Substitutions in a nanobody against an Arthrobacter Hpt domain-containing protein

The target is an Hpt domain-containing protein from an unclassified Arthrobacter.

Target sequence: MRAVTVPERRRLPLVDRETLDRLQDHLDHPTAVRSFVLEFVQAWDERYLRLSTDIEQCNSVSALDAILSIKTTSTMVGAVRLAQLASGVEDLIRVDEFSAAAELLPRLNSCALETTEELLLGGEAASDEETPG

Starting nanobody, numbered sequentially along the chain: QVQLQESGGGLVQAGGSLRLSCAASGYIGDIFLIGWYRQAPGKEREFVAAILSSGYPVYADSVKGRFTISRDNAKNTVYLQMNSLKPEDTAVYYCAAFVDGGGTSNYWGQGTQVTVSS

Co-folded model of the target and the binder:
């Protein structure tokens, strides 16, 4: 019997290729898209440290600014799973639930690290969640 | 993907109690945060309560001490016990879920009306 790949519900990809393609289509300079992606990847550790520090210190205004920056830049590079997690963290910050927000930070960081790996490899189509089936 | 169905709303006198339920169904991703928002006529939607996958509950200041959120993971259901209800609690209550890998936005139920008369 030939192995039949049973269709599974697919999780959202780490990187939405359509988002990156739309950004490329709207820019006259393809290197601008590459620059956004590289900036996102290179800035992640600093953005994460700023967010985690602000949450630890219960600094509502700063924590909100940090998470909105993450959400906005994630959306721009097509990091759709990271943007979704950031929305959850944002909601907790808005109600000053910093202990609960802190519980989500490891999940946020893990998602971001996987996302940056996929962005660097240029492998939006080669994600493990998207293996040929 | 995830479908959310609210129930338990209704009309109640001030000081009374209601219990809302939200049943999640469909293909299950990892729901890392699920809870309740509400919207009164002419007002912006506001956060009410949520519960993390760890079981840690969070509440808006306006409902702390009066509302209790709980989660039955076996039934994929979240409950909101609302005690000491006030007229300002009158709103449509929406269940919302944040699903890791589920979609580009959180999932919402269709809402259940809570009306608190004085």
């Amino acid at each position: 019997m030939r192995a039949v790949t049973v269709p599974e519900r697919r999780r959202l990809p780490l990187v939405d290729r359509e988002t990156l393609d739309r950004l490329q289509d709207h820019l006259d300079h393809p290197t601008a898209v590459r620059s956004f992606v590289l900036e996102f990847v290179q800035a992640w550790d600093e953005r994460y440290l700023r967010l985690s520090t602000d949450i630890e210190q219960c600094n509502s205004v700063s924590a909100l600014d940090a998470i909105l920056s993450i959400k906005t830049t994630s959306t721009m590079v097509g990091a759709v799973r990271l943007a979704q997690l950031a929305s959850g963290v944002e909601d907790l910050i808005r109600v000053d639930e910093f202990s609960a927000a802190a519980e989500l930070l490891p999940r946020l960081n893990s998602c971001a690290l996987e996302t940056t790996e996929e962005l660097l490899l240029g492998g939006e189509a080669a994600s493990d969640e998207e293996t040929p089936g | 993907q995830v479908q959310l169905q609210e129930s338990g709303g209704g009309l109640v006198q001030a000081g009374g109690s209601l219990r809302l339920s939200c049943a999640a169904s469909g293909y299950i991703g990892d729901i890392f945060l699920i809870g309740w928002y509400r919207q009164a006529p002419g007002k912006e939607r506001e956060f009410v309560a949520a519960i993390l996958s760890s079981g840690y509950p969070v509440y808006a200041d306006s409902v702390k001490g009066r509302f209790t959120i709980s989660r039955d993971n076996a039934k994929n259901t979240v409950y909101l016990q609302m005690n000491s209800l006030k007229p300002e609690d009158t709103a449509v209550y929406y269940c919302a879920a944040f699903v890791d890998g589920g979609g580009t936005s959180n999932y919402w139920g269709q809402g259940t009306q809570v009306t608190v008369s004085s």

All structures and binding effects described here come from computation, not experiment.

Tyr56Arg, in the nanobody's CDR2, is predicted to boost binding greatly. The tyrosine rests against target Ala100. Arginine keeps that contact and also lies along target Glu103, forming a salt bridge with it. The gain probably comes from a long side chain that combines nonpolar contact with a positive charge beside an exposed carboxylate. This variant becomes the parent, the design on which further substitutions are made.

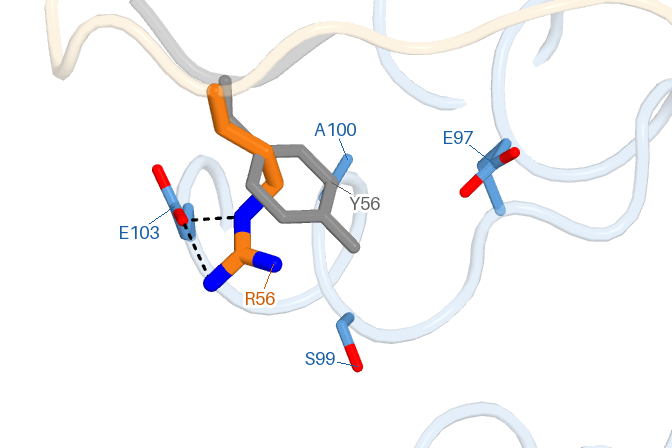
Tyr56Arg beside target Ala100 and Glu103, with the old side chain in gray, the new one in orange and target residues in blue. These views use one predicted model apiece and draw its polar contacts as dashes; only those that persist from model to model count as bonds in the text.

Phe32Trp + Val99Thr + Gly101Glu + Gly102Gln is predicted to be strongly deleterious. In CDR1, tryptophan touches the same target residues as phenylalanine: Leu85, Leu104 and Arg107. CDR3 changes more as the nanobody shifts. Position 99 loses its backbone hydrogen bond to target Gln84, position 101 loses its bond to the backbone of target Leu12, and position 102 switches from Gln84 to target Arg11. Glycine permits backbone shapes that other residues resist, so the loop may be distorted, though no single substitution can be blamed.

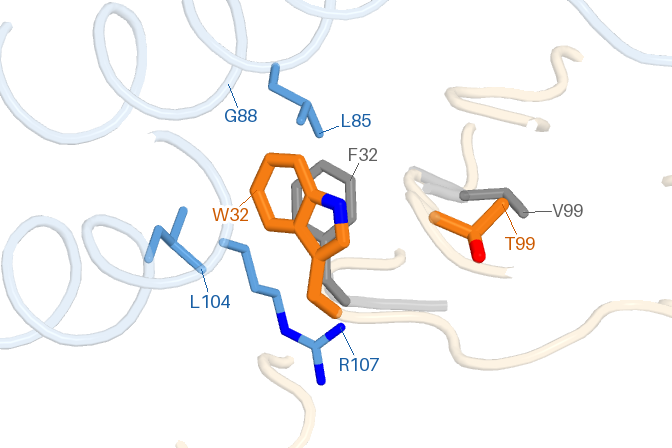
Phe32Trp and Val99Thr, with target Leu85, Gly88, Leu104 and Arg107.

Asp30Gly + Gly101Ser + Gly102Arg is expected to diminish binding sharply, and the model cannot place the variant reliably on the target. In the parent, Asp30 of CDR1 forms a salt bridge with target Arg11, while the two glycines bond through their backbones to target Leu12 and Gln84. Removing an acid and adding a base plausibly suits this arginine-rich surface poorly.

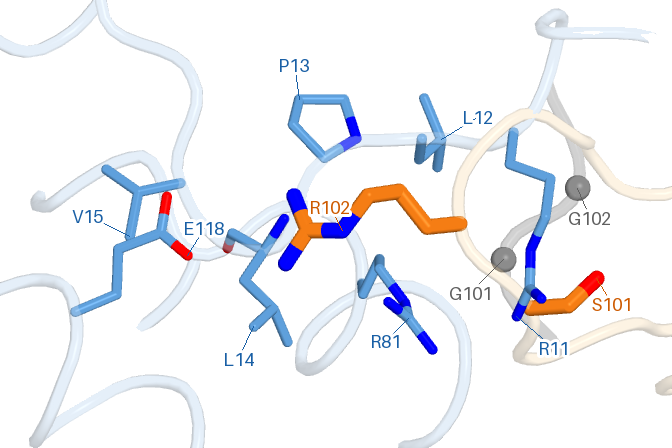
Gly102Arg and Gly101Ser overlaid on the parent's pose, near target Arg11, Leu12 and Arg81.

A large loss of binding is predicted for Val58Ile + Tyr59Phe + Gly102Asp + Gly103Arg, which has no dependable docked structure. The CDR2 substitutions are conservative: the parent's Val58 sits against target Leu92 and Glu97, and its Tyr59 only grazes Glu97. Placing charged side chains on two CDR3 glycines, near target Gln84 and Leu12, is more drastic and may be the cause.

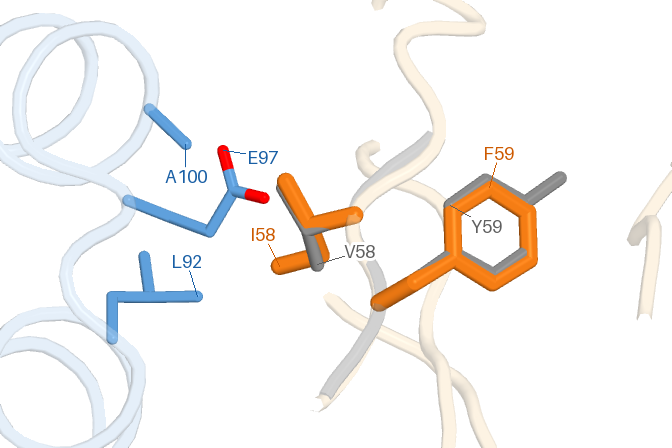
Val58Ile and Tyr59Phe overlaid on the parent's pose, with target Leu92, Glu97 and Ala100.

Asp30Gln on its own is predicted to diminish binding. The salt bridge to target Arg11 disappears, and the glutamine merely brushes target Arg107. Glutamine is polar but uncharged, so the result suggests that the negative charge is what helps here. The parent keeps Asp30.

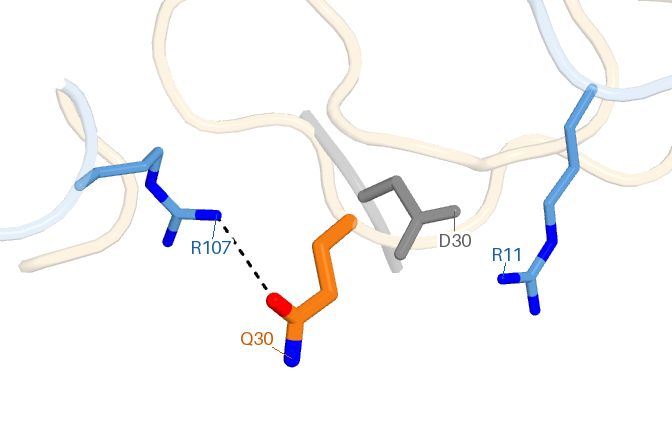
Asp30Gln with target Arg11 and Arg107.

Tyr27His + Leu52Arg + Arg56Asn + Val58Asn is predicted to be highly deleterious, and its placement is uncertain. Tyr27 of CDR1 is peripheral, just reaching target Pro7 and Glu8, but the others belong to the CDR2 contact surface. Leu52 covers target Ala100, Glu103 and Leu104, Val58 meets target Leu92, and Arg56 pairs with Glu103. Giving up that salt bridge while making both hydrophobic residues polar probably costs too much.

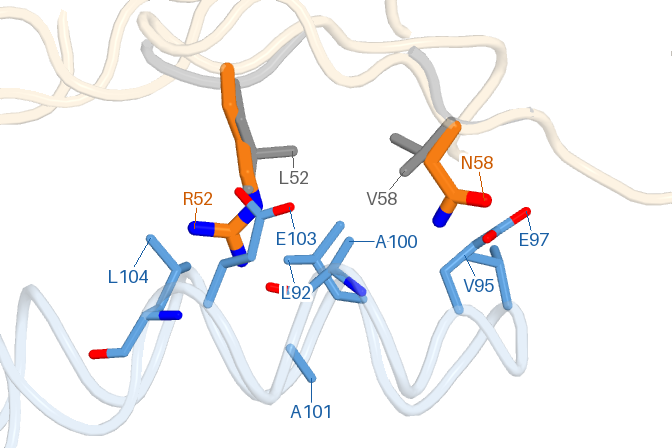
Leu52Arg and Val58Asn overlaid on the parent's pose, with target Leu92, Glu97, Ala100, Glu103 and Leu104.

With Phe32Trp + Leu33Ala + Asp100Ser + Gly103Ala, predicted binding falls steeply and no trustworthy complex emerges. Alanine is probably too short to replace Leu33 of CDR1 against target Leu92, and serine lacks the charge with which Asp100 of CDR3 engages target Arg81 and Arg107. Either loss could matter, as could the added bulk at positions 32 and 103.

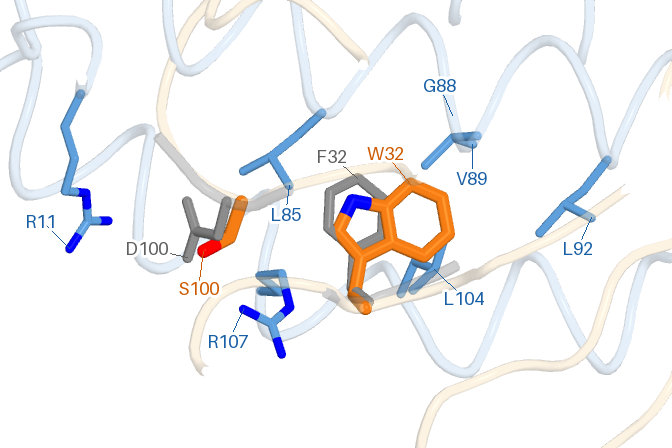
Phe32Trp and Asp100Ser overlaid on the parent's pose, with target Leu85, Leu104 and Arg107.

Leu52Thr is predicted to diminish binding markedly. Threonine still touches target Ala100 and Glu103 and adds a hydrogen bond to the latter, but it no longer reaches target Leu104. The nanobody's Arg56 also leans toward target Ser99 and loses its close packing along Glu103. In this parent, the new hydrogen bond apparently does not repay the lost packing.

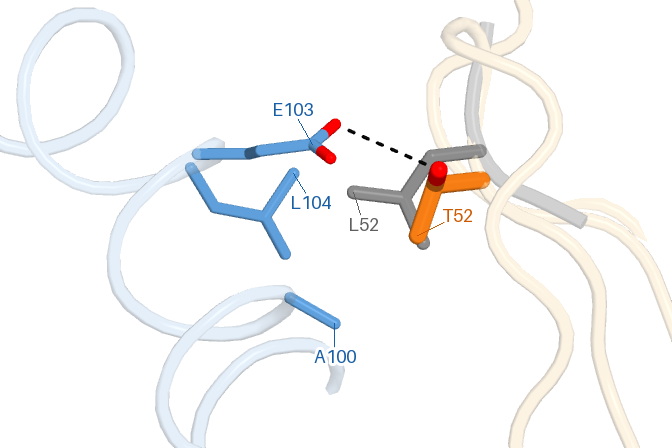
Leu52Thr with target Ala100, Glu103 and Leu104.

Asp30Tyr + Phe32Met + Arg56Asn + Gly102Ser also brings a large predicted loss, with no convincing binding geometry. It removes the charges that pair with target Arg11 and Glu103, each of which looks useful from the single substitutions. It also alters the residue covering target Leu85 and the glycine bonded to target Gln84, so the cost cannot be apportioned.

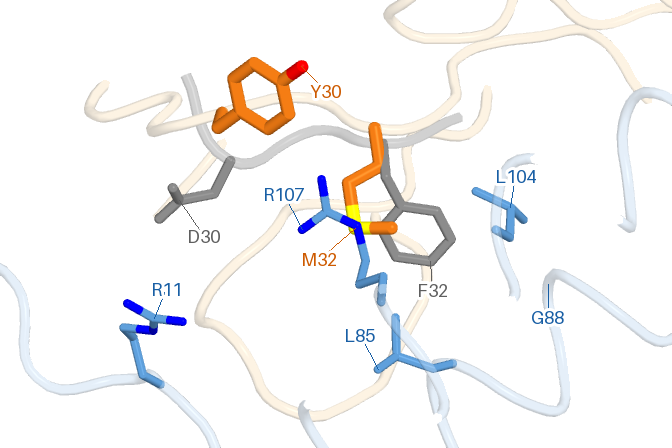
Phe32Met and Asp30Tyr overlaid on the parent's pose, with target Arg11, Leu85, Leu104 and Arg107.

Phe98Asp, in CDR3, is predicted to be deleterious. The ring lies over target Ser87 and Gly88, where the lack of a glycine side chain leaves the helix surface open. Aspartate makes only glancing contact with target Gln84. The nanobody shifts, and its Leu33, Val99 and Asp100 lose their contacts with target Leu92, Gln84 and Arg81, respectively. A short, charged group seems a poor cover for this patch, particularly with target Asp91 nearby.

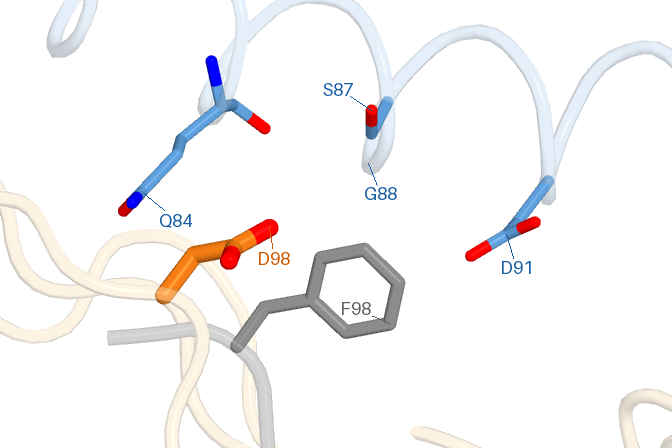
Phe98Asp with target Gln84, Ser87, Gly88 and Asp91.

Ser105Val, further along CDR3, is expected to diminish binding. Serine only skims target Gln84, whereas the valine makes a backbone hydrogen bond to it. The contacts therefore do not explain the loss, and they show that an added bond need not mean a better design.

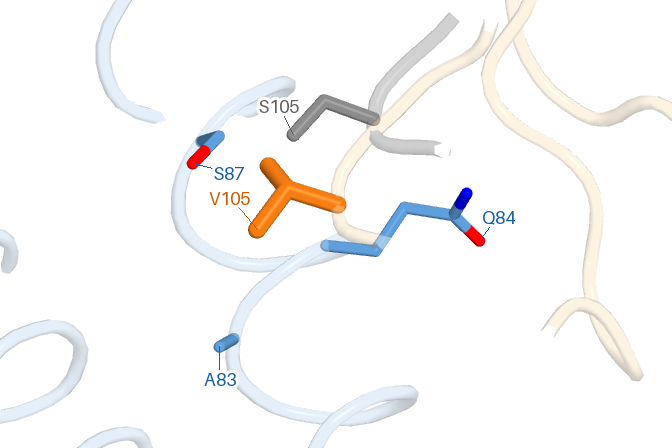
Ser105Val with target Ala83, Gln84 and Ser87.

Pro57Leu, in CDR2, is predicted to be neutral. Neither residue makes lasting contact with the target, yet the nanobody moves. Among other changes, its Asn106 gains a hydrogen bond to target Gln84, while its Asp100 and Gly101 lose their bonds to target Arg81 and Leu12. These changes seem to cancel, and the proline stays.

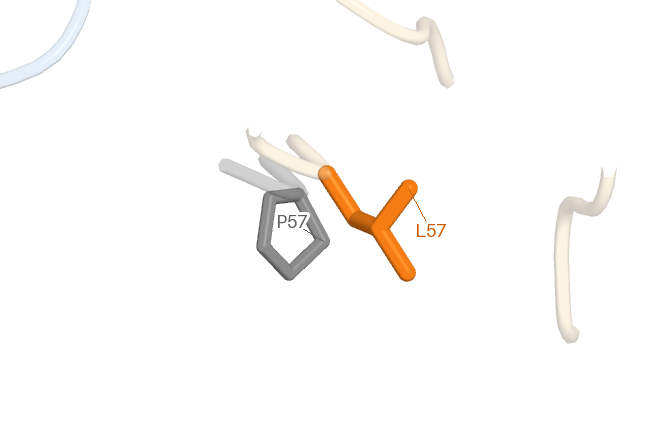
Pro57Leu, with no target residue near enough to be drawn.

Val58Ala + Phe98Leu + Thr104Ile + Ser105Asn is predicted to boost binding. Ala58 keeps contact with target Glu97 but leaves target Leu92, and Leu98 moves from target Ser87 and Gly88 onto Leu85, a natural hydrophobic partner. Positions 104 and 105 trade light contact with target Gln84 for light contact with Leu12. In the shifted complex, the backbone of the nanobody's Tyr59 bonds to Glu97, although its Phe32, Val99 and Asp100 each give up a contact. The benefit may lie in this reseating as a whole. All four substitutions enter the new parent.

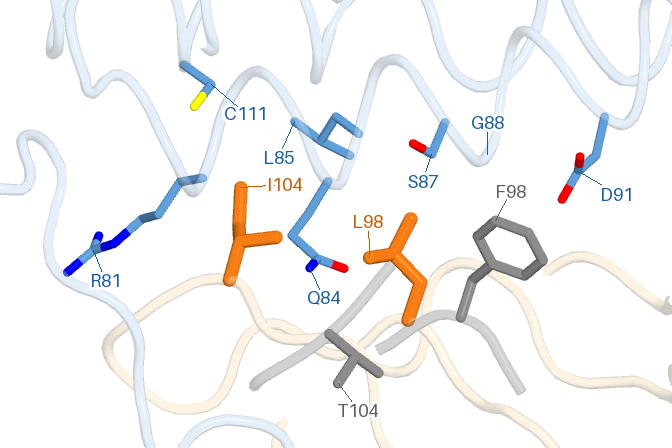
Phe98Leu and Thr104Ile, with target Arg81, Gln84, Leu85, Ser87 and Gly88.

Arg56His is predicted to be deleterious. Histidine still touches target Ser99 and Ala100, but the pose moves and a hydrogen bond replaces the salt bridge to target Glu103. Being shorter and mostly uncharged, histidine is probably a weaker partner for the carboxylate.

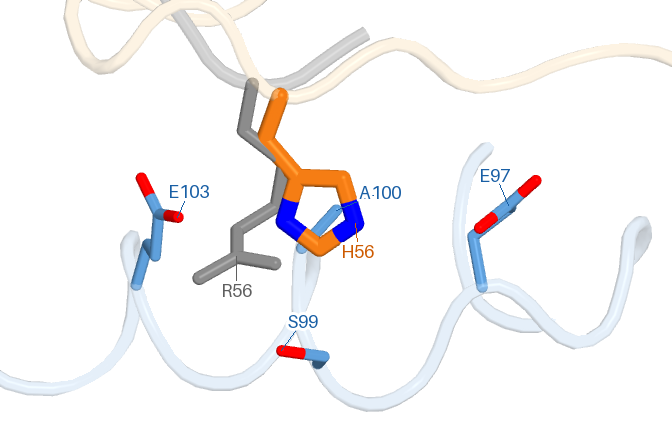
Arg56His with target Ser99, Ala100 and Glu103.

Arg56Tyr, which restores the starting residue, is predicted to diminish binding severely and leaves the docking unresolved. Tyrosine cannot form the salt bridge to target Glu103. Together with the histidine result, this suggests that position 56 needs a positive charge with enough reach, so arginine remains.

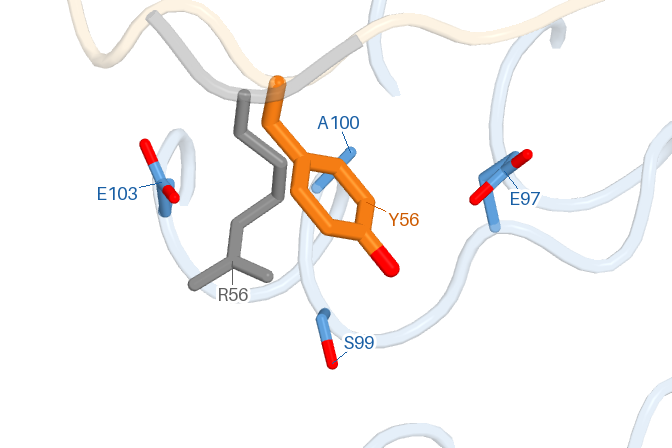
Arg56Tyr with target Glu97, Ser99, Ala100 and Glu103.

Phe32Leu + Leu52Thr + Asn106Thr is predicted to be beneficial. Leu32 only lightly touches target Leu85 and Arg107, which the ring covered more closely. Thr52 again trades contact with target Leu104 for a hydrogen bond to Glu103, and Thr106 in CDR3 turns a faint contact with target Gln84 into a hydrogen bond. The nanobody's Asp100 gains a salt bridge to Arg107, and its Gly102 a backbone bond to target Arg81. The smaller residue at 32 may make room for CDR3, but no variant isolates that effect. Since Leu52Thr alone is strongly unfavorable in the earlier parent, either its effect depends on its surroundings or the other substitutions outweigh it. All three are kept.

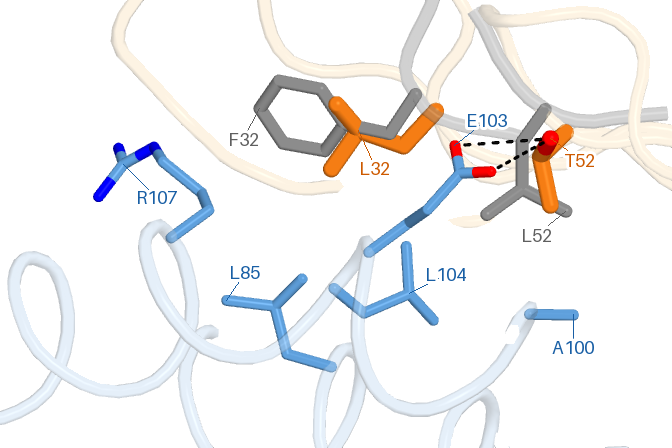
Leu52Thr and Phe32Leu, with target Leu85, Ala100, Glu103, Leu104 and Arg107.

This last variant is the best overall, with a confidently modelled interface and far stronger predicted binding than the starting nanobody. It carries Phe32Leu + Leu52Thr + Tyr56Arg + Val58Ala + Phe98Leu + Thr104Ile + Ser105Asn + Asn106Thr.

Final sequence: QVQLQESGGGLVQAGGSLRLSCAASGYIGDILLIGWYRQAPGKEREFVAAITSSGRPAYADSVKGRFTISRDNAKNTVYLQMNSLKPEDTAVYYCAALVDGGGINTYWGQGTQVTVSS

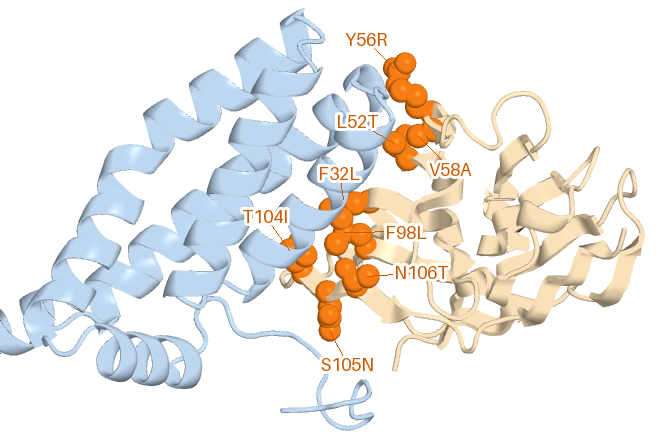
The final complex, with the target in pale blue, the nanobody in pale orange and side chains that differ from the start as orange spheres.

Against this target, the predictions favor complementary charges around a hydrophobic center. The clearest preference is for arginine at nanobody position 56, paired with target Glu103, which also accepts hydrogen bonds from Thr52 and Ser54 in the final design. The target's arginines suit acidic partners: Asp100 pairs with Arg107, and Asp30 is preferred to glutamine in an earlier parent. Between these regions, the nanobody's Leu33 and Phe47 cover target Leu92, and its Leu98 and Ile104 cover target Leu85. Polar contacts complete the interface, from nanobody Tyr37 to target Asp91, Lys64 and the Tyr59 backbone to target Glu97, and Thr106 to target Gln84.

The predictions argue against removing the charge at nanobody position 56 or 30, placing an acid at 98, or shortening Leu52 without other changes. They also favor keeping the glycines at 101 to 103, since every variant replacing one fares much worse, although always alongside other substitutions.